Q: A tyrosine on one of the target's helices lies within reach of all three binding loops of a nanobody. The target is trans-aconitate 2-methyltransferase from Alphaproteobacteria, possibly just one domain of it.

The target sequence is MKKGGTFAFQVPHNMDAPSHALMRATANEGPWAAKLKNVREIAVLDPAGYYEILAPHAQSVDIWETEYLHVLRGDDAVYHWVSGTGLRPFVQALDAAEREHFIVAYKAKLNTAYPMRTDGATLFPFKRMFVVVRV

The starting nanobody, numbered sequentially rather than by an antibody scheme, is DVQLQASGGGSVQAGGSLRLSCVASQNIDSFLEIGWYRQVPGSQRERVALIIGPFIYIAGSVEGRFTISRDNAKNSIYLQMNNLKPEDSAVYYCRAQDYFGYWGQGTQVTVSS

The two are predicted to dock like this:
């Protein structure tokens, strides 16, 4: 990479959030556990991990995280948020009947972890990591 | 779904060379990082060599002996392992990552003294 260049990326850093921890818990606690043991996992490194890889090549490495508080509306709001991304590996591995039962079980866990408020909002913290490397 | 197919392992005498290959089922430019890990029984997998963005990481224990390279047209990466030592004996795994992590099946490298 040229001297004076910049490399930057951002990724969700949310594998330990209840939304994602409960996907794994649901996967381990049901009749589908054997089918789901090889489902691909979120593998984003901690900030220190990226520093270790990038620092030998860099004049500077800037890493920070931003935690957004999403204010979601509607029933099962967190489920709908994750259904297009993090949840896909799990549901794609299941047949239609298993998928239906998985989703019911997962939604129940989500409703405990992210209860809808009396004002109709579900509060959903969501963390992203930002990395900027200058050469 | 991403598939990673690793090959090229085998047995060699110390001082010898091997070349590992990993073929991805999709364009390797789509990954944030792609590379090689290795594992000795009873230990955790350790990073050996990695392409991340425009950078190459090489573990200190193999620096100067191992080289990672890529061929985008073949969706492949390679690990050239020169001057092999008995302590390099391990199962070598190809790994790729975007937001999710993907592992290939391991390929055994055995270096005899």

How is a change judged?

A: Each candidate is compared with the parent sequence, the best design so far. All structures and binding effects are computed, and none comes from experiment.

Q: What does L32K in CDR1 do?

A: It makes a much poorer predicted binder. In the parent sequence, L32 rests against the target's F9 and that helical tyrosine, Y50. With lysine, the nanobody cannot be placed reliably, so the new contacts are unknown. A charge is probably costly beside these aromatic rings.

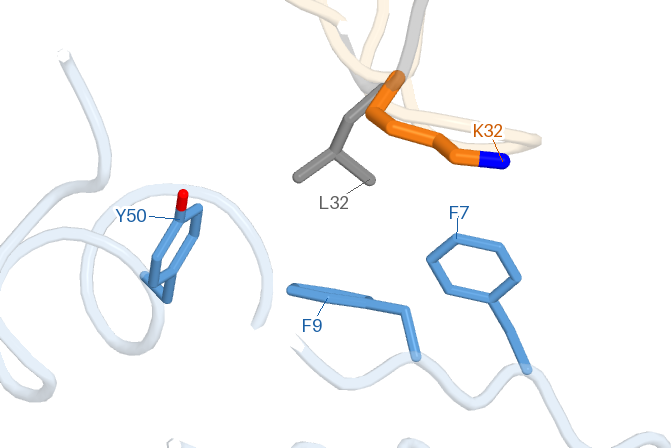
L32K, overlaid on the parent's pose near target F7, F9 and Y50, with the old side chain gray, the new one orange and target residues blue. Only one of the repeated predictions is pictured each time, with dashes for its possible hydrogen bonds; the text counts only contacts that most of the models share.

Q: And I52S, in CDR2?

A: This candidate is a much poorer predicted binder. I52 lies against the target's Y50, I53 and L54, a greasy stretch of helix. The serine version has no dependable binding arrangement, and a small polar side chain likely leaves that surface poorly covered.

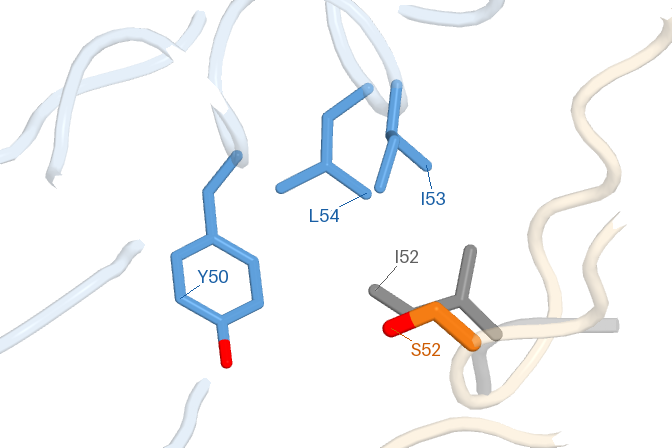
I52S beside target Y50, I53 and L54.

Q: What about its neighbor, G53V?

A: The result is a poorer predicted binder. G53 only grazes the target's F7, and the valine version's placement is uncertain. The contacts say little about why, though the loop may need glycine's backbone freedom.

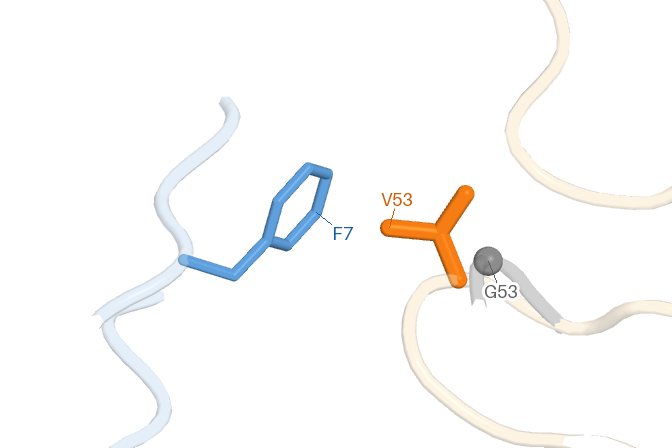
G53V near target F7.

Q: How does Y99W in CDR3 fare?

A: Tryptophan gives a poorer predicted binder. Y99 touches the target's P12, I42 and V44, hydrogen-bonds to N14, and pairs its backbone with that of A43. No trustworthy arrangement emerges for W99, which lacks the hydroxyl and may be too bulky here.

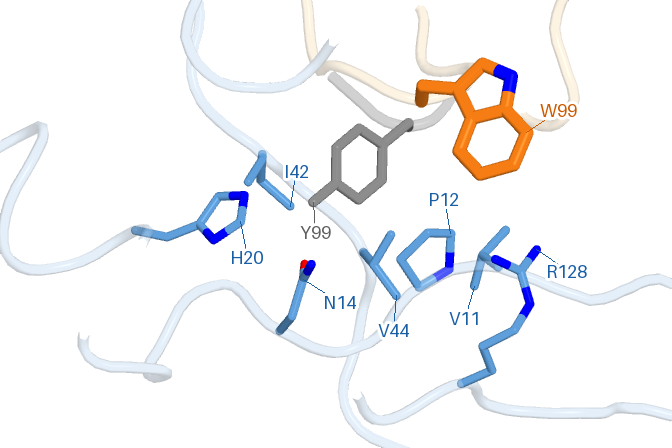
Y99W, overlaid on the parent's pose, with target P12, N14, I42, V44 and R128.

Q: What happens with Y57H in CDR2?

A: It yields a better predicted binder and is carried forward. Histidine leans on the target's I53 just as tyrosine does, so a smaller, more polar ring seems sufficient. Elsewhere, the binder's Y99 gains a hydrogen bond to the target's H20. The local contacts do not explain the improvement.

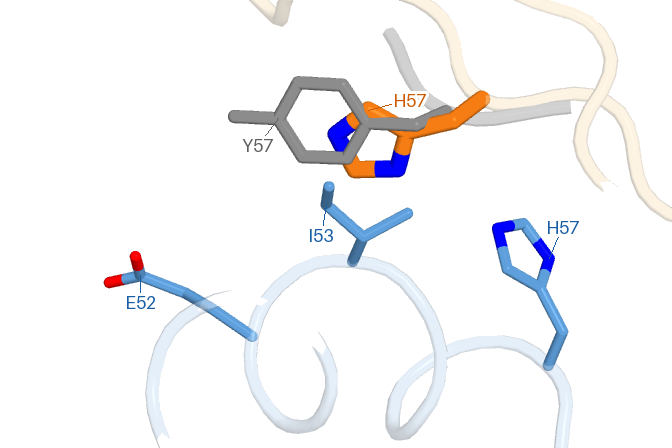
Y57H beside target E52, I53 and H57.

Q: What about I52L together with Y99D?

A: The pair makes a much better predicted binder, and both changes enter the parent sequence. Position 52 goes from touching the target's I53 and L54 to touching Y50 and L54. At 99, aspartate keeps the contact with P12, gives up tyrosine's hydrogen bonds and its contacts with V11, I42 and V44, and forms a salt bridge with the target's R128.

The nanobody also shifts. Its E33 gains a hydrogen bond to the target's Y50, its Y37 meets A43, and its Q97 leaves A43. Its D1 trades a salt bridge with R40 for contact with Q92. Pairing an acid with R128 is a plausible source of the gain, but neither change is tested alone.

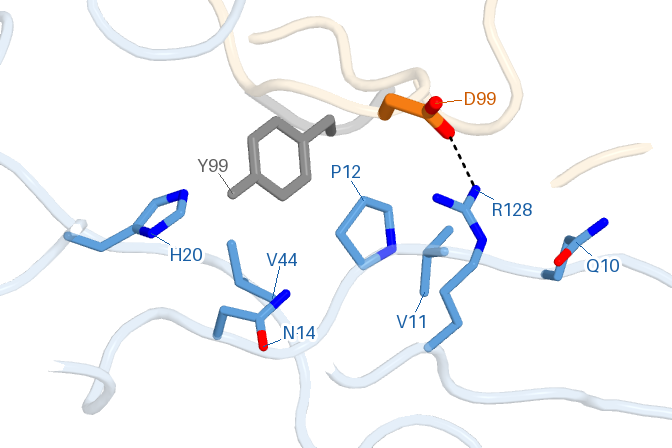
Y99D with target P12, N14, H20, V44 and R128.

Q: What does E33G do in CDR1?

A: A poorer predicted binder results. E33 both hydrogen-bonds to the target's Y50 and lies against it, whereas glycine makes no lasting contact. The binder's framework R45 also loses its hydrogen bond to the target's N38 and its contact with E41. Position 33 seems to need a side chain that reaches Y50.

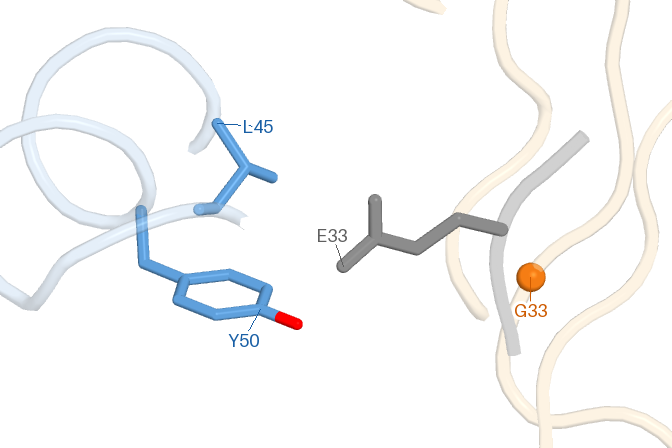
E33G near target L45 and Y50.

Q: And E33F combined with G53L?

A: Together they give a much poorer predicted binder. F33 lies against the target's L45 and Y50 but cannot make glutamate's hydrogen bond. L53, like glycine, only brushes the target's F7. The binder's R47 gains a salt bridge to the target's E52, while its L32 loses F7 and its Y37 loses A43. Either change could be responsible, although G53V also points to a dislike of bulk at 53.

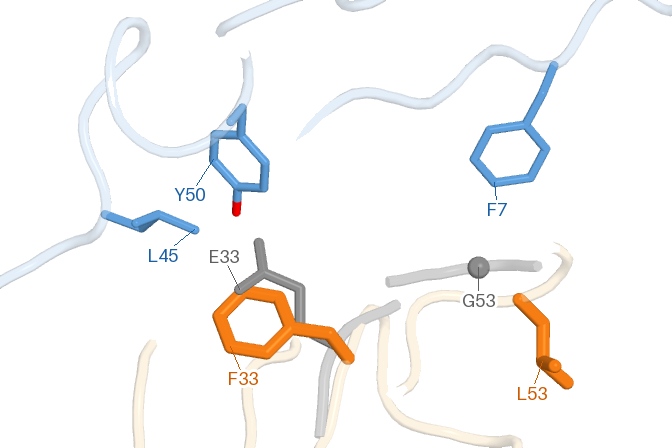
E33F and G53L with target F7, L45 and Y50.

Q: How about F100W in CDR3?

A: The candidate is a much poorer predicted binder. Both rings sit against the target's T85 and G86, so the larger one finds no new partner. Meanwhile the binder's L32 loses the target's F7, and its R47 and R95 lose A43. The extra bulk may disturb how the nanobody is seated.

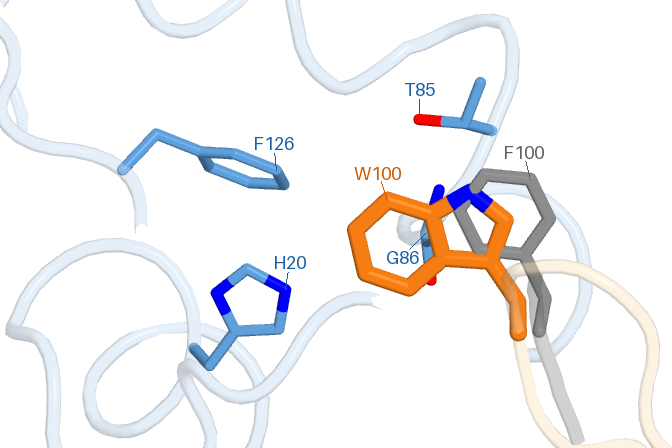
F100W with target H20, T85, G86 and F126.

Q: What comes of F55Q in CDR2?

A: With glutamine, the nanobody is a much poorer predicted binder. F55 nestles among the target's M1, F7, L54, H57, V133 and V135, a largely hydrophobic pocket between helix and strands. Q55 only skims L54 and V135. A flexible polar side chain apparently cannot fill the space as the ring does.

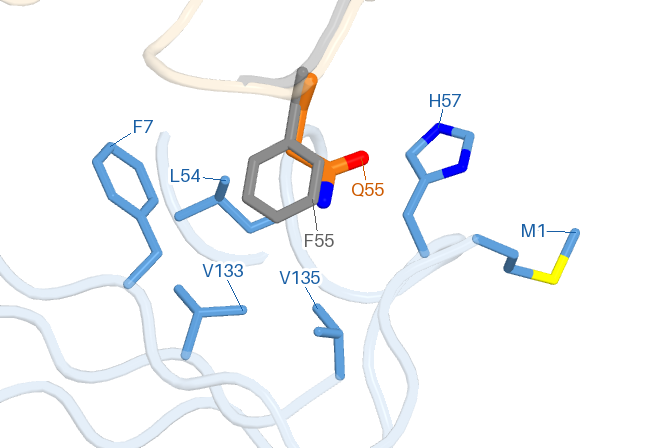
F55Q among target M1, F7, L54, H57, V133 and V135.

Q: And R95T, at the base of CDR3?

A: That is a much poorer predicted binder. R95 lies against the target's A43, while threonine holds no consistent contact. The framework loosens too: the binder's R45 and R47 lose hydrogen bonds to the target's N38 and A43, and its W103 leaves N38. With no salt bridge to the target involved, arginine's reach may be what matters.

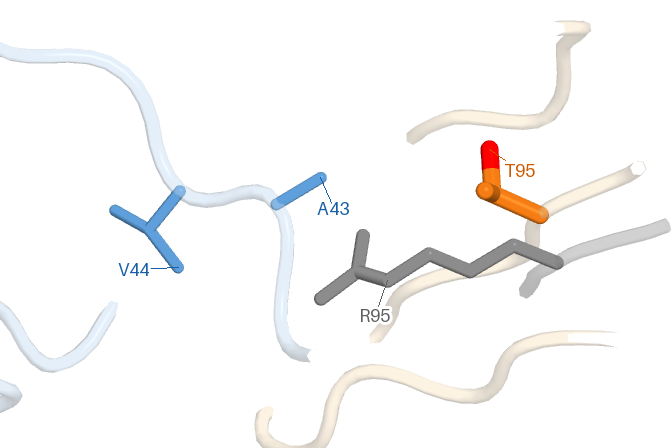
R95T near target A43 and V44.

Q: What does F100N do?

A: Asparagine makes a better predicted binder and joins the parent sequence. Where phenylalanine simply rests on the target's T85 and G86, N100 keeps T85 and hydrogen-bonds to the G86 backbone. Taken with F100W, this suggests that the loop's exposed backbone suits a compact polar partner more than a large ring.

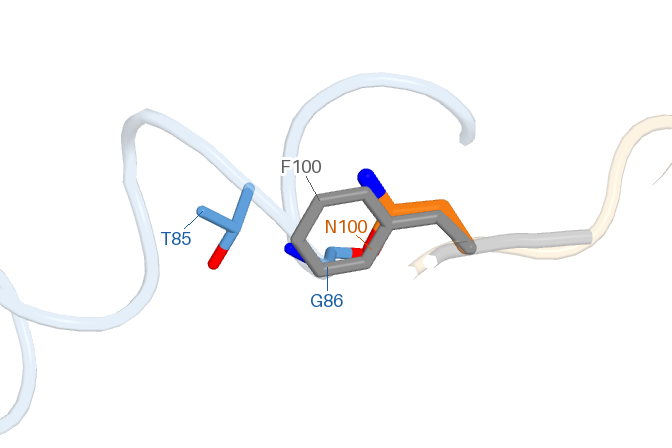
F100N beside target T85 and G86.

Q: What about E33Y with I56L?

A: This is an about equally good predicted binder, so the parent sequence stays. Y33 exchanges glutamate's hydrogen bond to the target's Y50 for nonpolar contact with L45 and Y50. In CDR2, L56 keeps isoleucine's hydrogen bond to the target's H57, as expected for a bond made by the backbone. The binder's L32 and L52 gain contacts as well. An aromatic ring at 33 thus looks tolerable in this pairing, which casts more suspicion on G53L in the earlier pair without settling it.

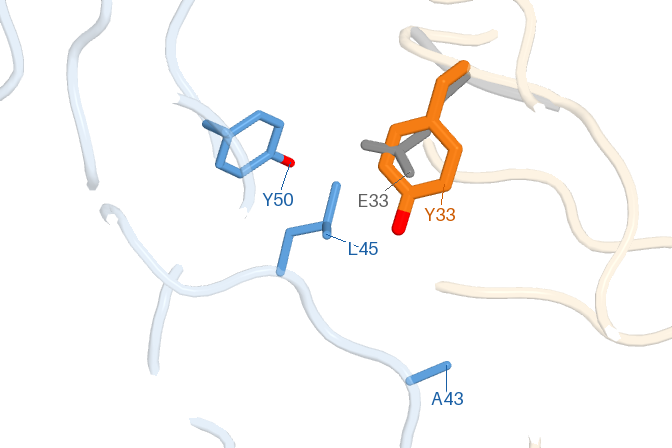
E33Y with target A43, L45 and Y50.

Q: And L32P with L52I?

A: The candidate is neither a better nor a poorer predicted binder, and the changes are not kept. P32 retains leucine's contact with the target's F9 and adds V11. I52 touches F9, Y50 and L54 just as L52 does. Both positions stay nonpolar, which probably explains the tolerance. Since isoleucine returns without evident cost, Y99D looks the likelier source of the earlier large gain, though P32 clouds the comparison.

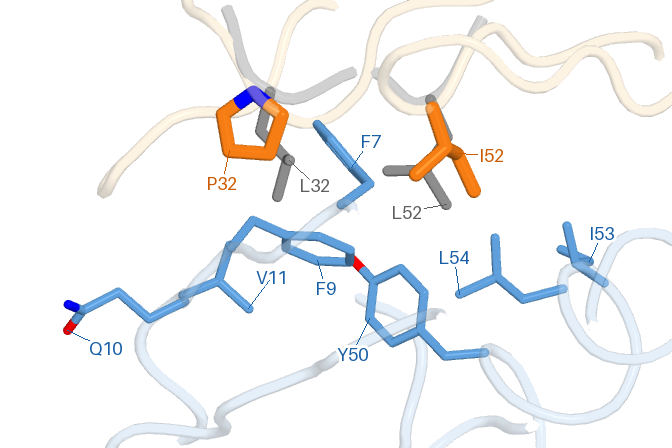
L52I and L32P with target F9, V11, Y50 and L54.

Q: How do L52F and F55L fare together?

A: They produce a much poorer predicted binder. F52 meets the same target residues as leucine: F9, Y50 and L54. L55 keeps only the target's H57 from the pocket that F55 fills. The binder's E33 also loses its hydrogen bond to Y50, and its N100 loses T85. An underfilled pocket would agree with F55Q, but crowding at 52 may contribute.

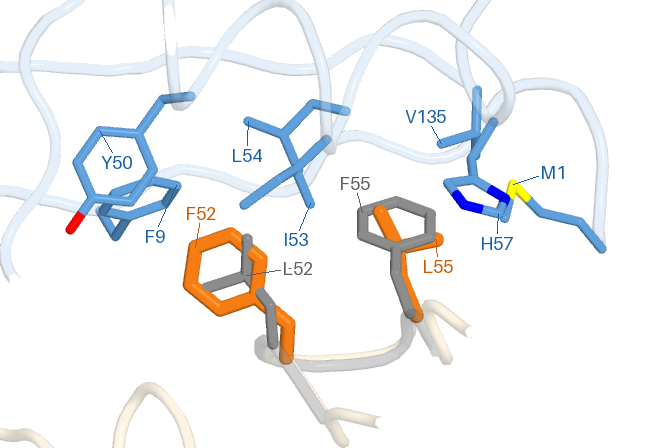
F55L and L52F with target M1, F9, Y50, L54, H57 and V135.

Q: Which design is best overall?

A: The one carrying I52L, Y57H, Y99D and F100N. It is a much better predicted binder than the start, and its interface is modelled with confidence.

Its sequence is DVQLQASGGGSVQAGGSLRLSCVASQNIDSFLEIGWYRQVPGSQRERVALILGPFIHIAGSVEGRFTISRDNAKNSIYLQMNNLKPEDSAVYYCRAQDDNGYWGQGTQVTVSS

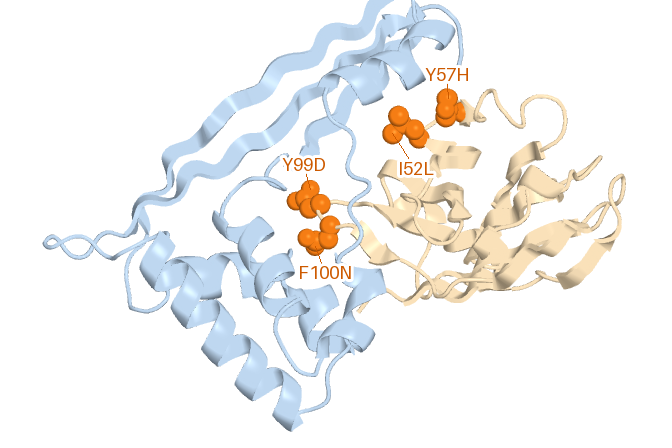
The whole final complex, with the target pale blue, the binder pale orange and the side chains that differ from the start as orange spheres.

Q: What does this target want from a binder?

A: The predictions favor a hydrophobic anchor with well-matched polar contacts nearby. The binder's F55 fills the pocket around the target's F7, L54 and V135. It is supported by leucine or isoleucine at 52, a nonpolar residue at 32 against F9, and glycine at 53. Position 33 should reach the target's Y50, and histidine is preferred to tyrosine at the binder's 57.

In CDR3, the predictions favor a long arginine at 95 against the target's A43, aspartate at 99 facing R128, and asparagine at 100 bonding to the G86 backbone. The binder's framework R45, R47 and W103 add contacts along the target's N38, E41 and A43.

They argue against lysine at 32, serine at 52, added bulk at 53, smaller or polar replacements for F55, glycine at 33, threonine at 95, and tryptophan at 99 or 100.